The target is a bacterial DUF4926 domain-containing protein.

Target sequence: MEELDYVVLTQDLPEHRLYAGDVGMILHVRGAQQGYEVEFVTLKGDLLALVALSPDQVRAIAEDEVVHTRRMPPV

Starting minibinder: SLRRLRRLAADTLEHLADTDPRAARRLRRELDESVRTLEDFQHLARQMYLKVIGNPRAAEAHKRFVRAIKAN

A model of the two together, with the target as the first chain:
């Protein structure tokens, strides 16, 4: 997985209002085994979170996947 | 340069029009009328984000646009 790849979150991060299945983009690769800085946004273009994630917290999006949407939980 | 960012945004929207012409038209209007600063270009790129995933040409153009934003 490289910079600017789309990735899928593999675990819930409720402290960031993010959940497994959320799609983000890698903005920075932190080194070979150090993980990624990943940006998550709403469809309106609002920044939801920019988080440092370990490699096991994300996976590559596959071409045979169907993208789902969810509503943001209330604050 | 901001001129290059505007060109890259327009390229992305041209490809997006193939699969989502309504979104492409709305975002092109925003580009022309409201996008002036680097932060405006970043916000625009974020609005394109999930609209381009299923459109390989638009997604490739979007990556070039985001990469150019990061270089500024």

All structures and effects described here are computed, not measured, and each outcome reflects how a model rates the predicted interface.

The first design adds two substitutions to the starting binder, K51R in helix 3 and A59V in helix 4. Lys51 only grazes target Leu43, and Ala59 makes no consistent contact. Together they improve predicted binding, and this design becomes the reference, the best so far against which later designs are compared. Arg51 lies against Leu43 and hydrogen-bonds to its backbone, while Val59 reaches target Tyr6. Elsewhere, binder Gln47 meets target Lys44, and binder His62 loses its hydrogen bond to Tyr6. Either substitution could account for the gain.

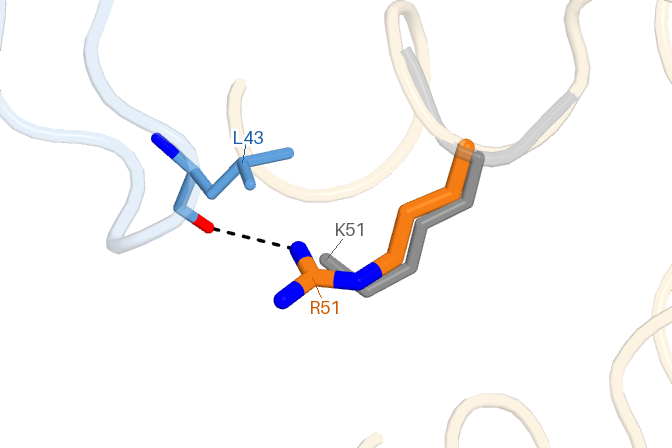
K51R beside target Leu43, with the old side chain in gray, the new one in orange and target residues in blue. Here and below, any dashes link polar atoms that lie close in one sampled model; the text follows the consensus of the predictions, so the two can differ.

V59F enlarges the helix 4 valine that rests on target Tyr6. The modelled interaction gets weaker, and Val59 stays. Phe59 still touches Tyr6, while binder Val66 gains contact with target Met25 and binder Tyr49 loses contact with target Gly24. These shifts suggest that the larger ring disturbs the surrounding fit.

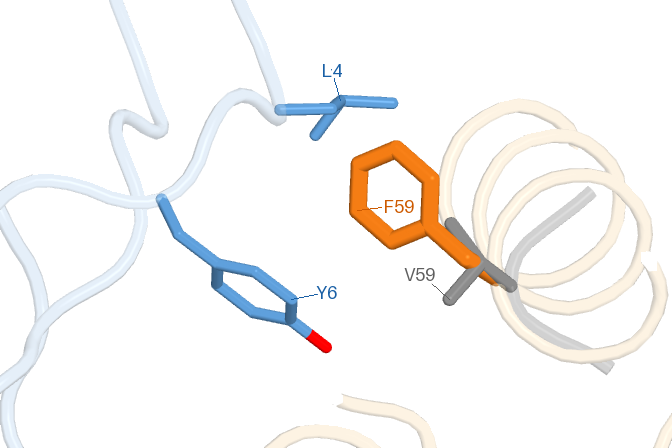
V59F with target Leu4 and Tyr6.

R46N replaces a helix 3 arginine that forms a salt bridge with target Glu39 and also lies against Val41 and Gly45. Predicted affinity falls, so Arg46 is retained. Asn46 keeps the Val41 and Gly45 contacts and hydrogen-bonds to the Gly45 backbone, and binder Tyr49 gains a hydrogen bond to the backbone of target Met25. These additions apparently cannot replace the charge pairing with Glu39.

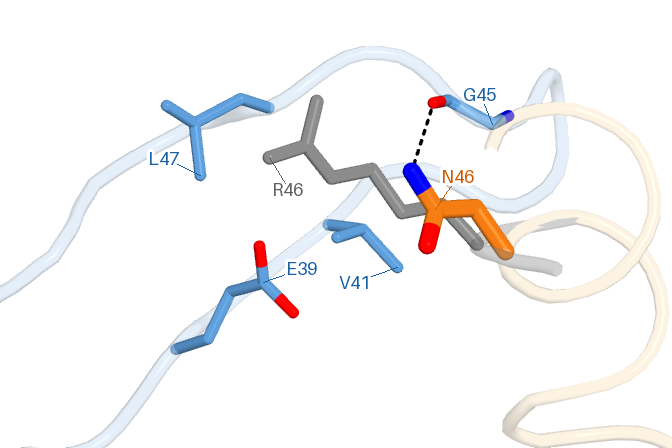
R46N with target Glu39, Val41, Gly45 and Leu47.

One turn earlier in helix 3, H43K changes a histidine that hydrogen-bonds to the backbone of target Lys44 and rests against Gly45. The substitution is predicted to be harmful and is dropped. Lys43 loses the hydrogen bond and hardly reaches Gly45. The compact histidine ring probably fits this target loop in a way that a long, flexible side chain does not.

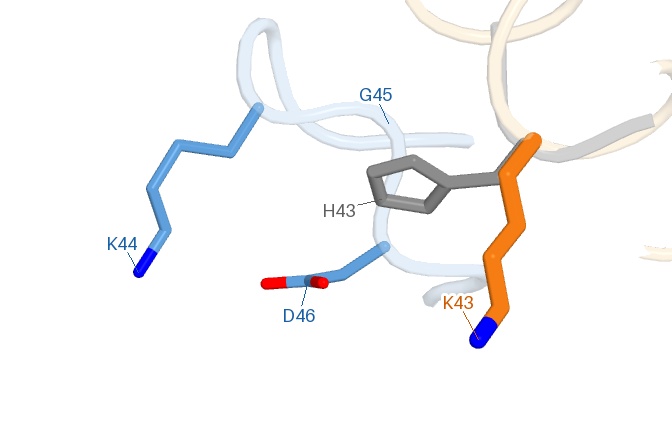
H43K with target Lys44, Gly45 and Asp46.

I53Y lies in the binder loop after helix 3, where isoleucine contacts target Tyr6. Predicted binding is essentially unchanged, and the reference keeps Ile53. Tyr53 maintains that contact and extends to target Ile61 and Val67. Binder Leu50 also reaches Tyr6, while binder Arg46 loses some packing against target Glu39. The position seems to have room for a ring, but the wider contact brings no evident benefit.

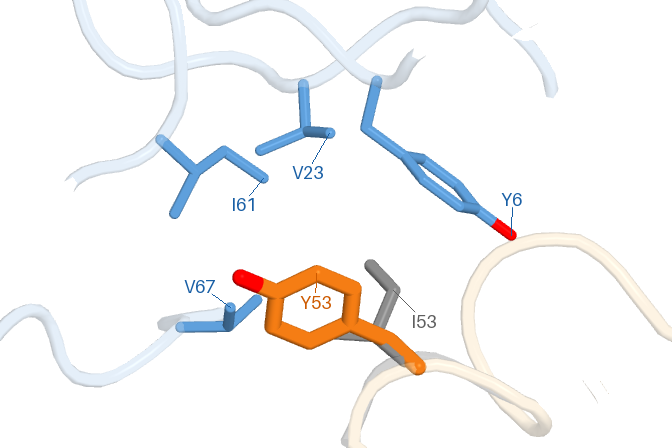
I53Y with target Tyr6, Val23, Ile61 and Val67.

Y49F removes the hydroxyl from a helix 3 tyrosine. Tyr49 sits against target Tyr6, Gly24, Met25 and Val41, hydrogen-bonds to the Glu39 backbone, and uses its own backbone to bond to Tyr6. The modelled interaction gets stronger, making this the new reference. Phe49 preserves the backbone bond to Tyr6 and packs against Tyr6, Val23, Gly24 and Met25. The bond to the Glu39 backbone is evidently dispensable, and the ring may settle more easily without having to position a hydroxyl.

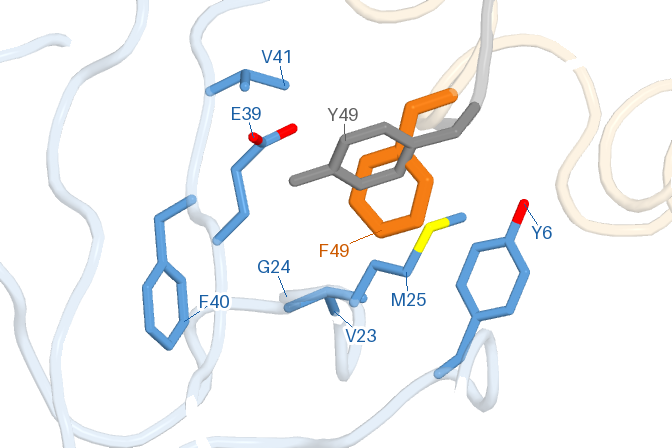
Y49F with target Tyr6, Val23, Gly24, Met25, Glu39 and Val41.

R46A trims to a methyl group the binder arginine that pairs with target Glu39 and contacts Val41 and Gly45. Predicted affinity falls sharply, and the substitution is discarded. Ala46 still touches Val41 and Gly45 but cannot form the salt bridge. Asparagine and alanine both lose that pairing and both fare worse, which points to the long, positively charged side chain as the important feature.

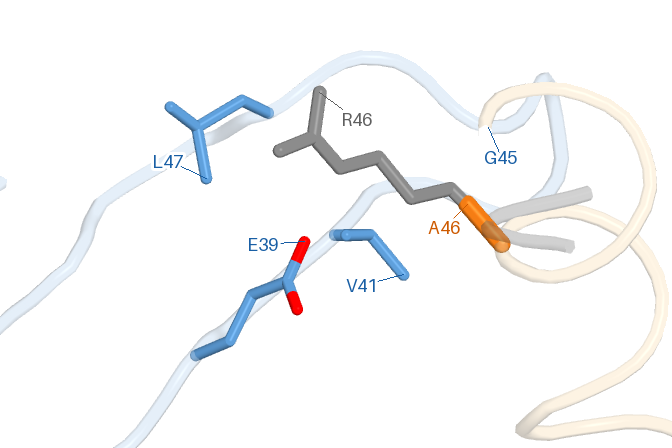
R46A with target Glu39, Val41, Gly45 and Leu47.

R51Q shortens and neutralizes the helix 3 arginine that lies along target Leu43 and hydrogen-bonds to its backbone. Predicted binding is reduced, so the reference stands. Gln51 makes only marginal contact with Leu43, and a salt bridge appearing between binder Lys70 and target Glu3 does not offset the loss. Glutamine is probably too short to provide both the packing and the hydrogen bond.

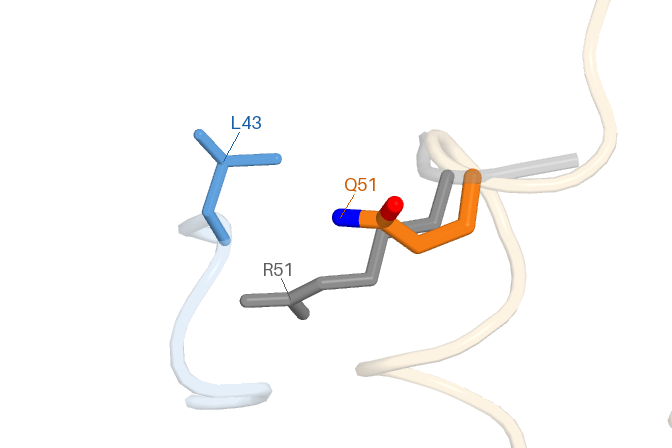
R51Q with target Leu43.

R51E reverses the charge of the same Leu43-contacting arginine. This substitution is predicted to be harmful too, and Arg51 remains. Glu51 has no lasting contact with the target, and its carboxylate cannot donate a hydrogen bond to a backbone carbonyl. With lysine, glutamine and glutamate all engaging Leu43 poorly, the site appears to favor the reach and broad donor group of arginine.

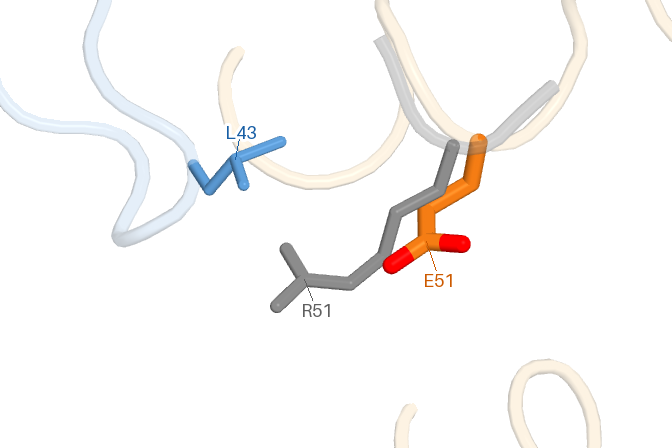
R51E with target Leu43.

Near the end of helix 4, K70R replaces a lysine whose contact in the reference is a hydrogen bond to the backbone of target Leu27. Predicted affinity rises, and the design becomes the reference. Arg70 keeps that bond, packs against Leu27 and forms a salt bridge with target Glu3. Lysine reaches Glu3 in only some models, so the guanidinium group probably serves both partners more reliably.

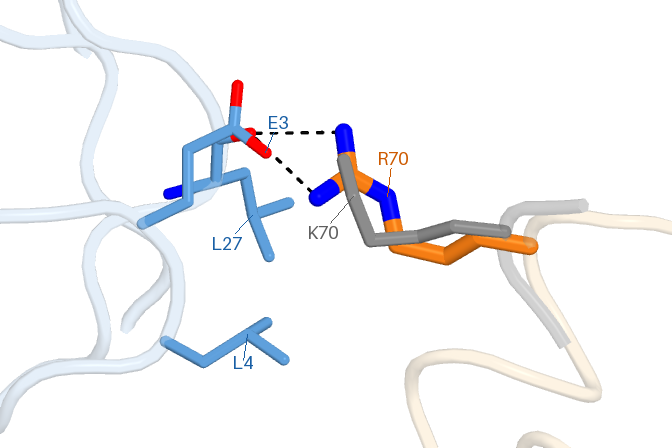
K70R with target Glu3, Leu4 and Leu27.

H43W puts a larger ring in place of the binder histidine that bonds to the target Lys44 backbone and touches Gly45. The modelled interaction gets much weaker, and His43 is kept. Trp43 makes both of those contacts, binder Gln47 gains a hydrogen bond to the Lys44 backbone, and binder Phe49 loses a contact it has in the reference with target Val41. These small differences do not explain so large a drop. The extra bulk may displace helix 3, consistent with a site suited to the size and shape of histidine.

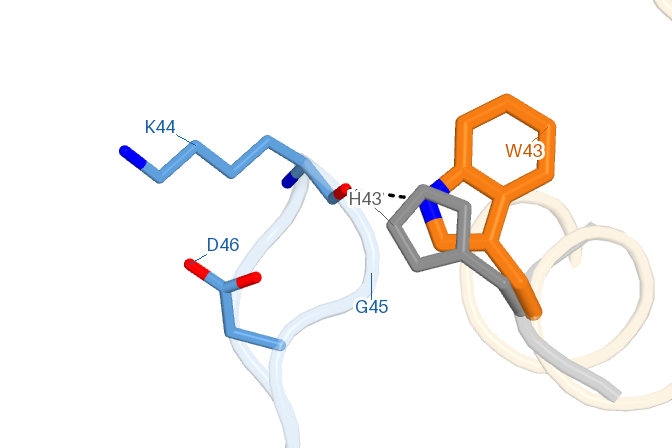
H43W with target Lys44, Gly45 and Asp46.

K63Q removes the charge from a helix 4 lysine that lies against target Leu4 and forms a salt bridge with Asp5. The substitution is predicted to be harmless but offers no gain, so Lys63 stays. Gln63 still packs against Leu4 and now hydrogen-bonds to its backbone. That bond may compensate for the lost salt bridge, or the bridge may contribute little.

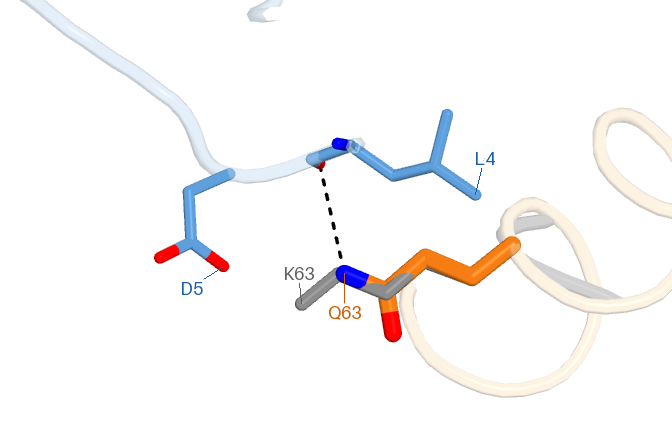
K63Q with target Leu4 and Asp5.

F49R places a charged side chain in helix 3 where phenylalanine contacts target Tyr6, Val23, Gly24, Met25 and Val41 and bonds to Tyr6 through its backbone. Predicted binding is improved, and this design is the new reference. Arg49 gives up Val23 and Gly24 but keeps the other contacts, including the backbone bond, and adds a salt bridge with Glu39. Its aliphatic stem probably supplies enough of the ring's packing, while its charged tip offers Glu39 a pairing that neither tyrosine nor phenylalanine can.

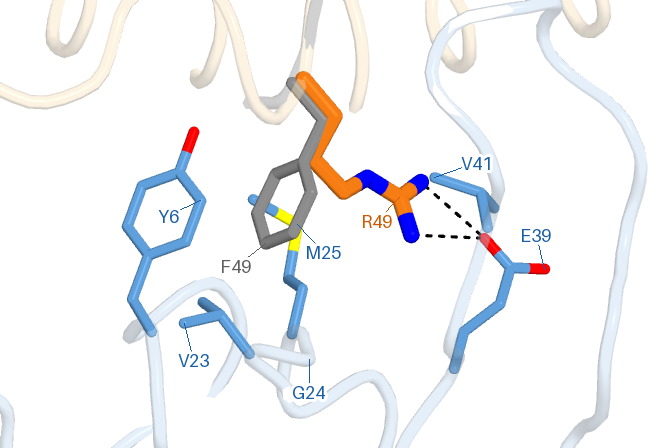
F49R with target Tyr6, Val23, Gly24, Met25, Glu39 and Val41.

L50K introduces a charge at the neighboring binder position, where leucine sits against target Val23 and Leu43. Predicted affinity drops steeply, and Leu50 is retained. Lys50 touches the same residues and adds a hydrogen bond to the backbone of target Val41. Unlike Arg49, however, it finds no acidic partner, so the likely cost is that of placing an unpaired charge on a hydrophobic patch.

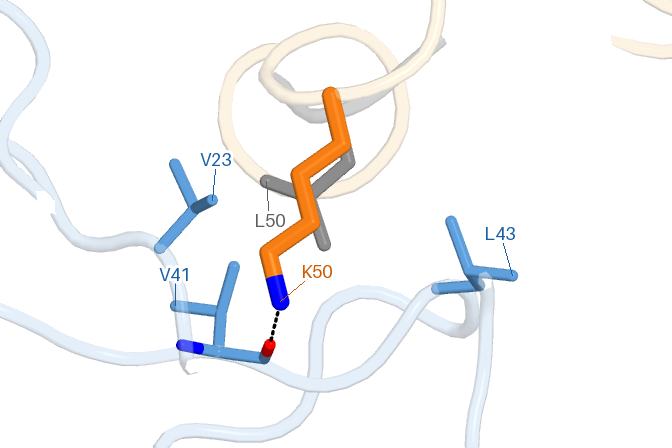
L50K with target Val23, Val41 and Leu43.

K63R keeps the positive charge of the binder lysine that contacts target Leu4 and pairs with Asp5. Predicted binding stays about the same, as does the reference. Arg63 preserves both interactions and adds a hydrogen bond to the Leu4 backbone. The similar results for lysine, glutamine and arginine suggest that this position accepts a range of flexible polar side chains.

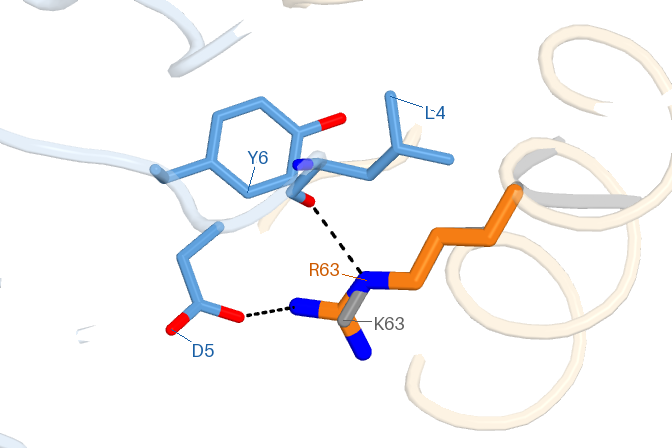
K63R with target Leu4, Asp5 and Tyr6.

K63F exchanges that lysine, with its Leu4 packing and Asp5 salt bridge, for an aromatic ring. The substitution is predicted to be very harmful and is not adopted. The model cannot place this binder on the target with confidence, so no new contacts can be assigned. Charge loss alone is an unlikely cause, because glutamine is tolerated. A rigid, nonpolar ring may simply fit poorly beside Asp5 and the target backbone.

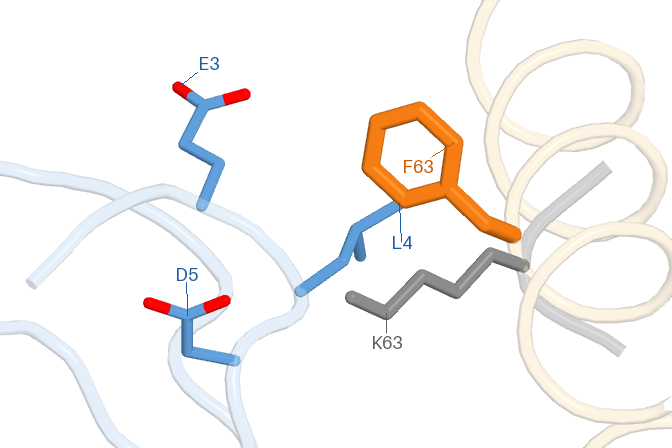
K63F with target Glu3, Leu4 and Asp5.

The best design overall is the one produced by F49R, which differs from the starting binder by Y49R, K51R, A59V and K70R. Its interface is modelled with confidence, and its predicted binding is greatly improved over the start.

Final minibinder: SLRRLRRLAADTLEHLADTDPRAARRLRRELDESVRTLEDFQHLARQMRLRVIGNPRAVEAHKRFVRAIRAN

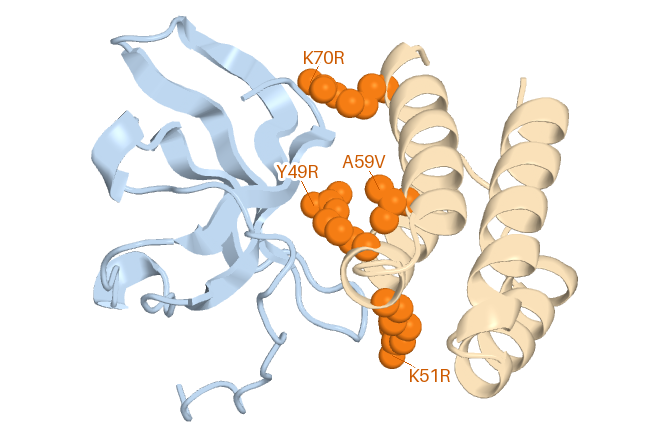
The final complex, with the target in pale blue, the binder in pale orange and the side chains that differ from the start as orange spheres.

Against this target, the predictions favor arginines that both pack and reach a polar partner. Binder Arg46 and Arg49 pair with target Glu39, Arg51 engages the Leu43 backbone, and Arg70 links Glu3 to the Leu27 backbone. Alongside them, the models prefer hydrophobic Leu50 against target Val23 and Leu43, and compact His43 against the Lys44–Gly45 loop. Around target Tyr6, valine suits binder position 59 better than phenylalanine, while position 53 accepts isoleucine or tyrosine. Position 63, beside target Leu4 and Asp5, is best kept flexible and polar. Binder Val66 and Arg67 also contact Leu4, and Gln47 contacts Lys44, but their importance is untested.

The predictions disfavor shorter side chains at binder positions 46 and 51, lysine at 43 or 50, and bulky rings at 43, 59 and 63. Added contacts alone do not ensure stronger predicted binding, which appears to depend on matching each side chain's size and charge to its site.